# Mutations in a nanobody against UPF0147 protein GACE_1992

The target is the archaeal UPF0147 protein GACE_1992.

Target sequence: MNEVLETLDRIIHDDSVPRNVRKTAGEIKEDLLAGGDISLKAASAISILEDLSADPNLPMHVRTMIWNLVSNLERLTVQ

Starting nanobody, numbered sequentially rather than by an antibody scheme: EVQLVESGGGLVQPGGSLRLSCAASGFHFRYFHMSWVRQAPGKGLEWVAVISTDSDEIDYVDSVKGRFTISRDNAKKSLYLQMNSLRAEDTAVYYCARTIQFDPSVPISENIVRGQGTLVTVSS

A model of the two together, with the target as the first chain:
């Protein structure tokens, strides 16, 4: 969980990341902090982030940040 | 699979109006900026309008400003373009496009995720 929140904060505050990706990261962070079914919320977040990471116009460093975030989120889906 | 389906094109006289629609499916529509791009005969792609995820930022190419209005409905996964005071130079195939960057100074990639387009012909 803490690795996920730290990665989300890096994305949220990185001005080189597209605005919709930064906003999405903020919504994911708020959703996870609200509690509830963390495994389901992580799975939903992964689905959204995979759509974003597949866009051919996404800067490569942002794509790498999203892949790292997805990897950390996957650990939450198996708990 | 990602699908964007444009509709509402047609033949219209100069000064006329058309409303274009785009139905989106196969992706998380509300998390993407959306745009209309157009391609006139024998020309490259030109962005026309772009709208942010929550419609709080909207921009237009100067040639359509004041005449065209972009809007979206995230609940219906739909994008719209109201075109008023149409001119012959607006004749083009209009594409609904999914947009990751909101910077009009960035050239339109030929790999932009877009639909099949709807033809708008403005002629007497």
């Amino acid at each position: 969980m803490n690795e996920v929140l730290e990665t989300l904060d890096r994305i949220i505050h990185d001005d080189s990341v597209p605005r919709n990706v930064r906003k999405t990261a903020g919504e994911i962070k708020e959703d996870l902090l609200a509690g509830g079914d963390i495994s389901l919320k992580a799975a939903s977040a992964i689905s959204i982030l995979e759509d974003l990471s597949a866009d051919p116009n996404l800067p490569m460093h942002v794509r790498t940040m999203i892949w790292n975030l997805v990897s950390n989120l996957e650990r939450l889906t198996v708990q | 699979e990602v699908q964007l389906v444009e509709s509402g094109g047609g033949l219209v006289q100069p000064g006329g109006s058309l409303r274009l629609s785009c139905a989106a499916s196969g992706f998380h529509f509300r998390y993407f900026h959306m745009s209309w791009v157009r391609q006139a005969p024998g020309k490259g792609l030109e962005w026309v309008a772009v709208i942010s995820t929550d419609s709080d930022e909207i921009d237009y190419v100067d040639s359509v400003k004041g005449r065209f209005t972009i809007s979206r409905d995230n609940a219906k996964k739909s994008l719209y373009l109201q075109m008023n005071s149409l001119r012959a130079e607006d004749t083009a195939v209009y594409y609904c496009a999914r947009t990751i960057q909101f910077d009009p100074s960035v050239p339109i990639s030929e790999n932009i995720v877009r639909g099949q387009g709807t033809l708008v012909t403005v002629s007497s």

All structures and binding outcomes described here are computed rather than measured.

1. How does Q101D in the binder's CDR3 change binding? Prediction: It leaves binding about as is. Q101 only grazes target N57 and P59, and D101 makes no lasting contact, so there seems to be little to lose. The starting design remains the parent sequence.

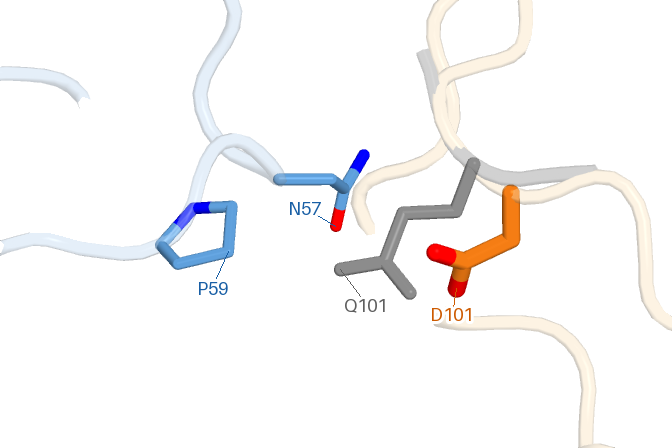
Q101D beside target N57 and P59, with the old side chain gray, the new one orange and target residues blue. Only one of the repeated predictions is pictured each time, with dashes for its possible hydrogen bonds; only those that persist from model to model count as bonds in the text.

2. What does I100V in CDR3 do to binding? Prediction: It weakens binding. I100 rests against target D55, N57 and L58. The shorter valine keeps D55 and L58 and adds P18, but leaves N57, which also loses its hydrogen bond to binder S109. A looser hold on this target loop probably explains the decline.

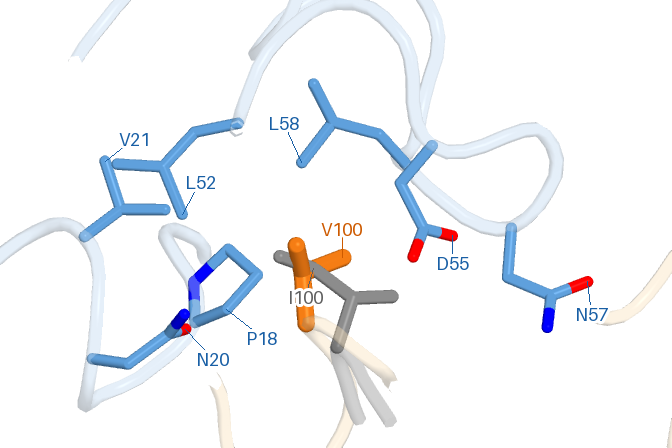
I100V among target P18, D55, N57 and L58.

3. Is the CDR3 mutant F102E a better binder than the parent sequence? Prediction: No, it is a poorer binder. Both side chains lie against target R19, but glutamate forms no salt bridge despite its opposite charge. An aromatic face may suit this arginine better. Binder H28 also loses a hydrogen bond to target D51, and I100 loses contact with target N57.

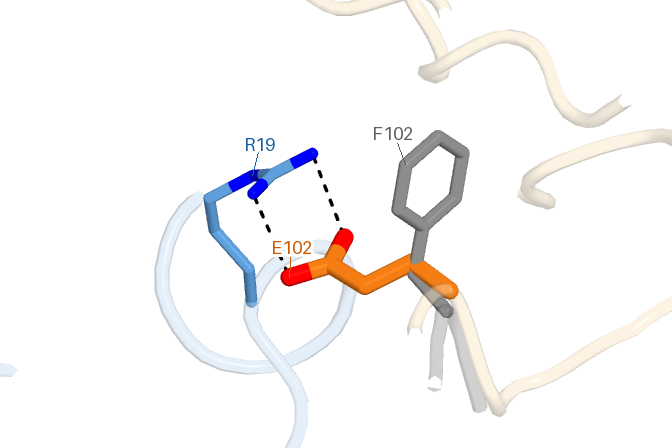
F102E next to target R19.

4. Is the effect of Y31M in CDR1 on affinity positive, negative, or null? Prediction: Strongly negative. Methionine preserves the backbone hydrogen bond to target N20 and the contact with I48, but gives up T24. Tyrosine's broad ring appears better at spanning these helical residues. The bond between binder S109 and target N57 also disappears.

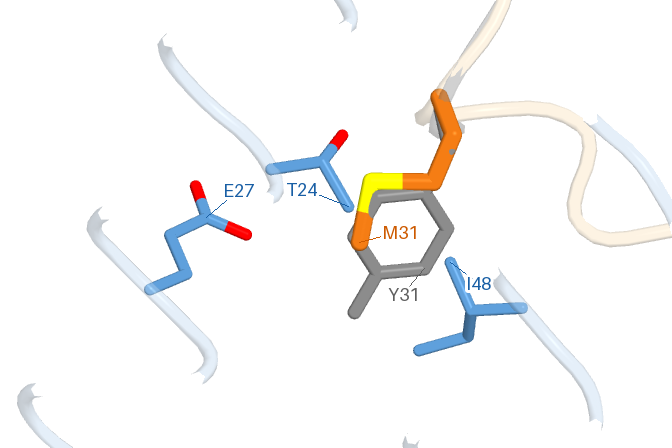
Y31M with target T24, E27 and I48.

5. Briefly, how does I112N in CDR3 change binding? Prediction: It erodes binding. Isoleucine only brushes target N57, and asparagine only brushes D55, P56 and N57. Binder S109 loses its bond to N57, while binder D56 gains a salt bridge to target R19. These mixed changes do not clearly explain the result.

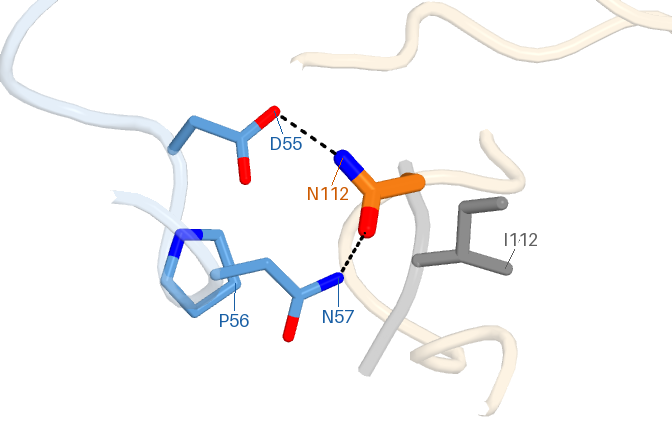
I112N near target D55, P56 and N57.

6. What does F32Y in CDR1 do to binding? Prediction: It weakens binding greatly. F32 sits against target D51 and L52 on a helix. The mutant cannot be placed reliably, so its contacts are unknown, but the site may not accommodate an added hydroxyl.

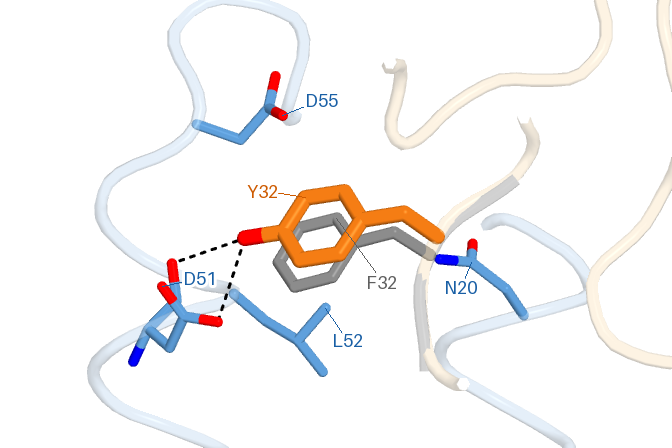
F32Y with target N20, D51, L52 and D55.

7. Does the CDR3 mutant S109P bind better than the parent sequence? Prediction: Yes, it is the better binder. Proline replaces serine's hydrogen bond to target N57 with packing, and binder N111 now hydrogen-bonds to N57. Binder H28 adds packing against target D51, and binder D56 pairs with target R19. Proline may stiffen CDR3 in a favorable shape. S109P joins the parent sequence.

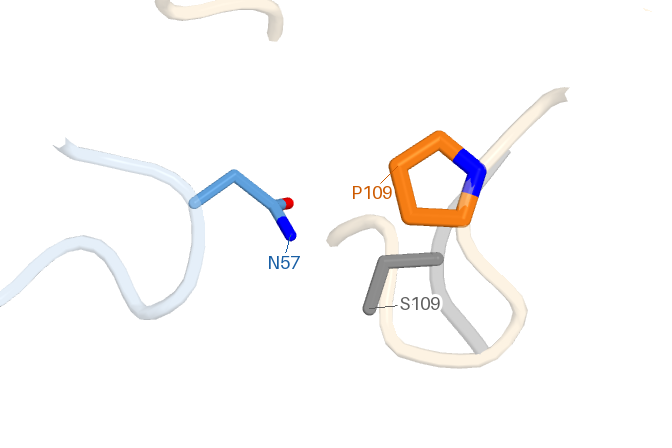
S109P beside target N57.

8. Is the effect of I100F on affinity positive, negative, or null? Prediction: Positive. Phenylalanine retains isoleucine's contacts with target D55, N57 and L58 and extends to P18, N20 and V21. Filling the space between these target segments apparently outweighs the loss of binder H28's hydrogen bond to target S47. The parent sequence now carries I100F/S109P.

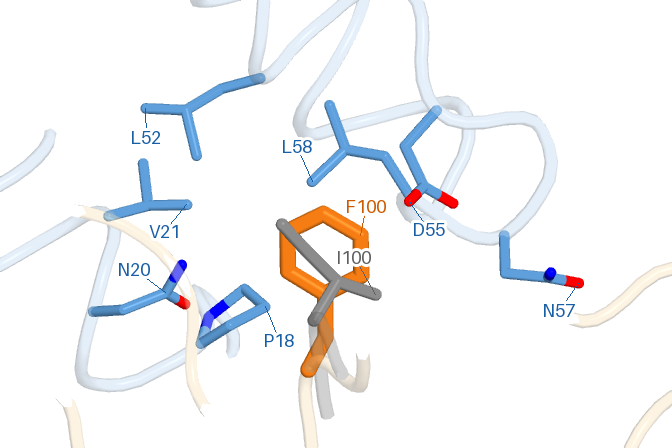
I100F among target P18, N20, V21, D55, N57 and L58.

9. In short, how does D56Q in CDR2 change binding? Prediction: It leaves binding much the same. Neutral glutamine gives up the salt bridge to target R19 and finds no stable partner. The bridge may be dispensable because binder E57 also pairs with R19. The parent sequence keeps D56.

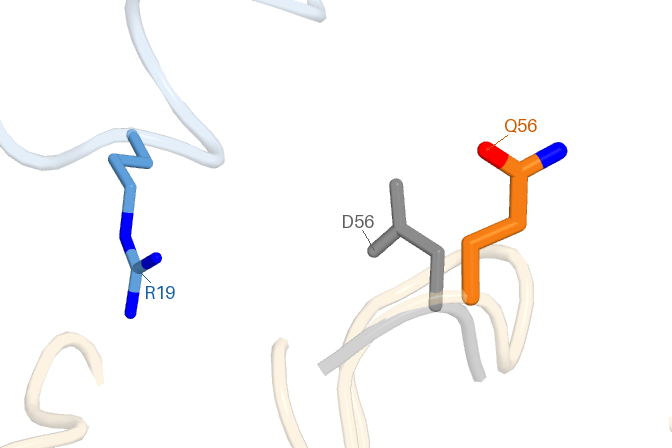
D56Q near target R19.

10. What does D54E in CDR2 do to binding? Prediction: Nothing notable; binding holds steady. D54 forms a salt bridge with target K23, whereas the longer glutamate sits near the like charge of target E27. That exchange looks unfavorable, so the contacts do not account for the outcome. D54 stays.

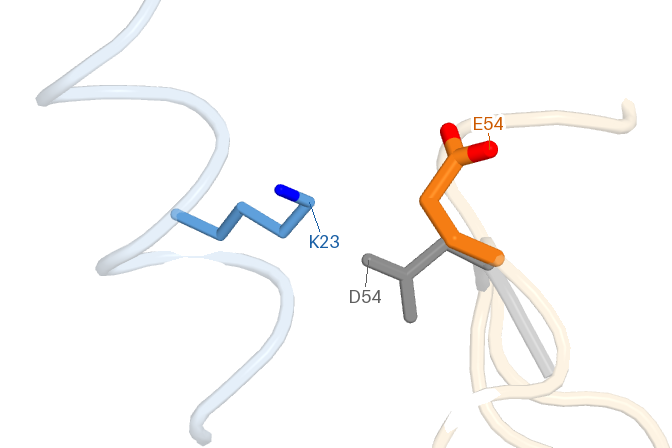
D54E beside target K23.

11. Is the F32R mutant a better binder than the parent sequence? Prediction: No, it is a far poorer binder. Arginine could in principle pair with target D51, but the model gives no dependable arrangement for this mutant. A flexible, charged side chain probably cannot replace the ring's packing against target D51 and L52.

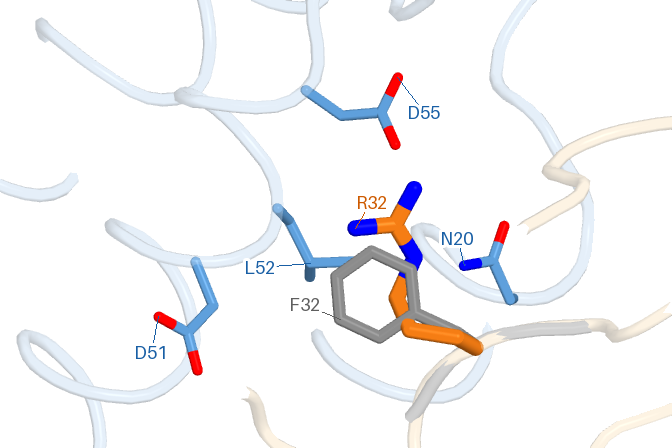
F32R laid onto the earlier design's pose, with target N20, D51, L52 and D55.

12. Is the effect of H33Y in CDR1 on affinity positive, negative, or null? Prediction: Strongly negative. Histidine touches target N20, and tyrosine adds R19. Binder D56 and E57 gain salt bridges to target K23, yet binder N111 loses a hydrogen bond to target N57 and V113 leaves target P56. The larger ring may shift the binder at CDR3's expense.

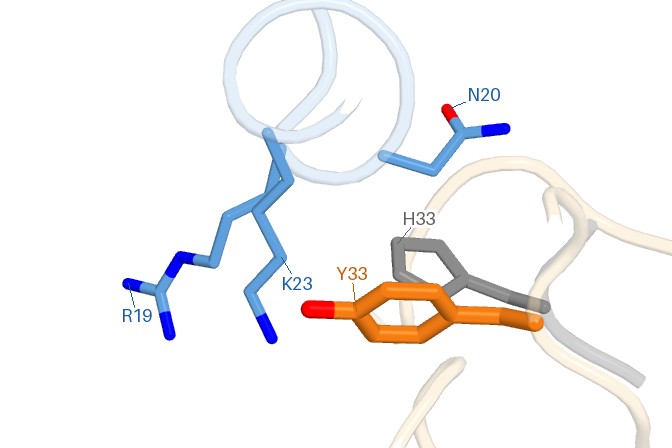
H33Y with target R19, N20 and K23.

13. How does F32V change binding? Prediction: It erodes binding severely. Where phenylalanine presses against target D51 and L52, valine merely skims N20 and L52. Together with the tyrosine and arginine mutants, this suggests that the position needs both the reach and the nonpolar character of phenylalanine.

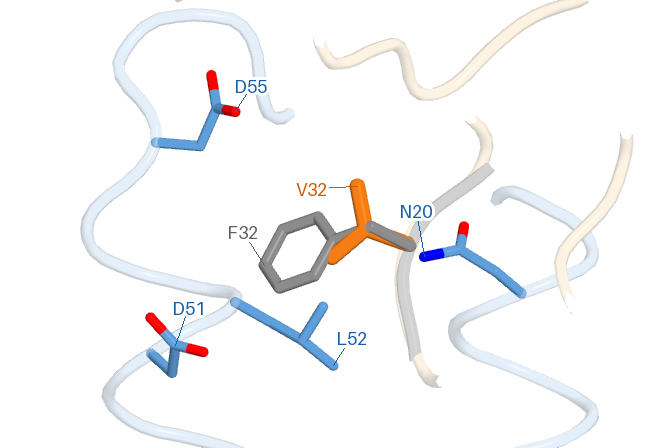
F32V with target N20, D51, L52 and D55.

14. What does F100H do to binding? Prediction: It weakens binding sharply. Histidine still lies against target P18, D55 and L58 and forms hydrogen bonds to N20 and D55, but packing with N20, V21 and N57 is gone. Binder V113 also leaves target P56. The new polar bonds seem a poor substitute for nonpolar contact here.

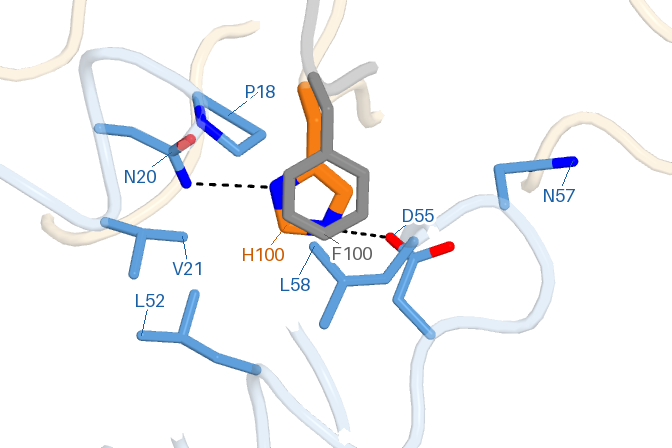
F100H among target P18, N20, V21, D55, N57 and L58.

15. Does the F100G mutant bind better than the parent sequence? Prediction: No, it is a much poorer binder. Glycine removes the side chain that reaches from target P18 and V21 across to L58, and no trustworthy model of the complex results. An empty space and a more flexible CDR3 are both plausible causes.

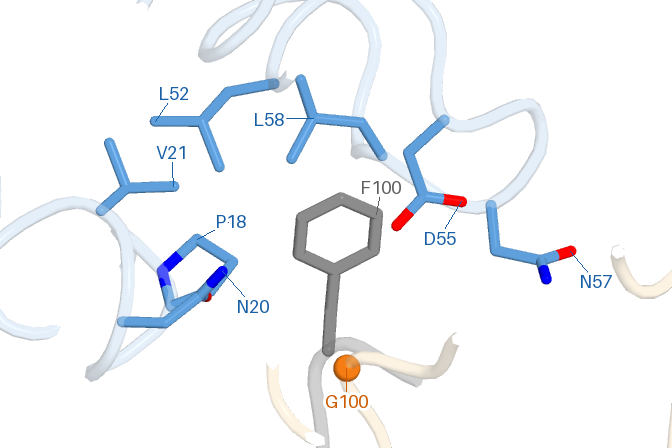
F100G among target P18, N20, V21, D55, N57 and L58.

16. Is the effect of H33D on affinity positive, negative, or null? Prediction: Positive. Aspartate trades histidine's contact with target N20 for packing and a salt bridge with R19. Binder T53 takes up the N20 contact, binder D56 pairs with target K23, and H28 regains its bond to target S47. A small acid seems to suit this basic patch, unlike bulky tyrosine. H33D joins the parent sequence.

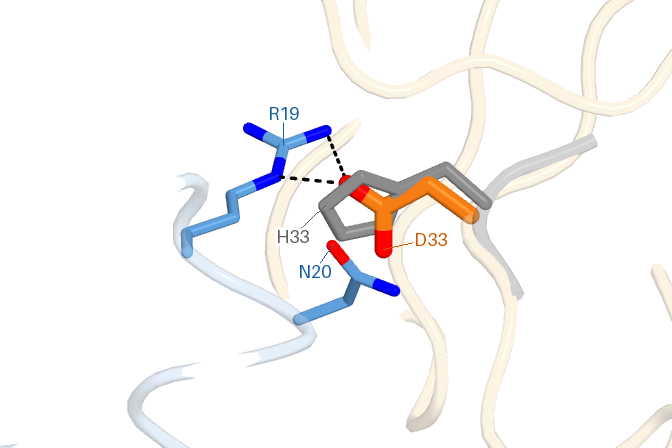
H33D beside target R19 and N20.

17. Briefly, how does R30K in CDR1 change binding? Prediction: It leaves binding about as is. Lysine keeps the positive charge but loses arginine's salt bridge to target E27 and makes no persistent contact, suggesting that this bridge contributes little. The mutation is not carried forward.

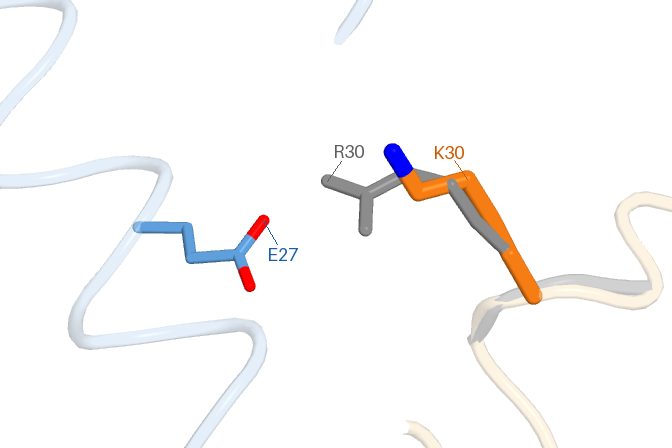
R30K near target E27.

The best design overall is H33D/I100F/S109P, predicted to bind far better than the starting nanobody, with a confidently modelled interface.

Final sequence: EVQLVESGGGLVQPGGSLRLSCAASGFHFRYFDMSWVRQAPGKGLEWVAVISTDSDEIDYVDSVKGRFTISRDNAKKSLYLQMNSLRAEDTAVYYCARTFQFDPSVPIPENIVRGQGTLVTVSS

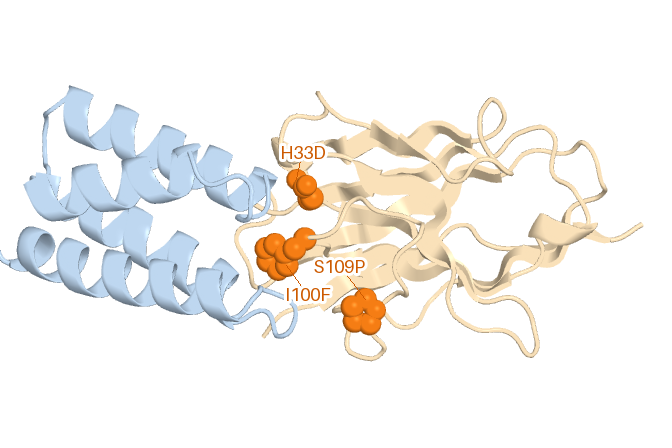
The whole final complex, with the target pale blue, the binder pale orange and the side chains that differ from the start as orange spheres.

Against this target, the predictions favor an interface carried by aromatic side chains. Binder Y31 spans target T24 and I48, F32 covers target D51 and L52, F100 fills the space around target P18, V21 and L58, and F102 lies against target R19. They also favor a small acid at binder position 33, facing R19, and proline at 109, against target N57. The salt bridges from binder positions 30, 54 and 56 appear individually dispensable.

The predictions argue against smaller or more polar side chains at binder positions 32 and 100, even one as similar as tyrosine at 32. They also disfavor methionine at 31, tyrosine at 33, glutamate at 102 and asparagine at 112. In these models, preserving a well-fitted ring at 31, 32, 100 and 102 matters more than offering the target another hydrogen bond or an opposite charge.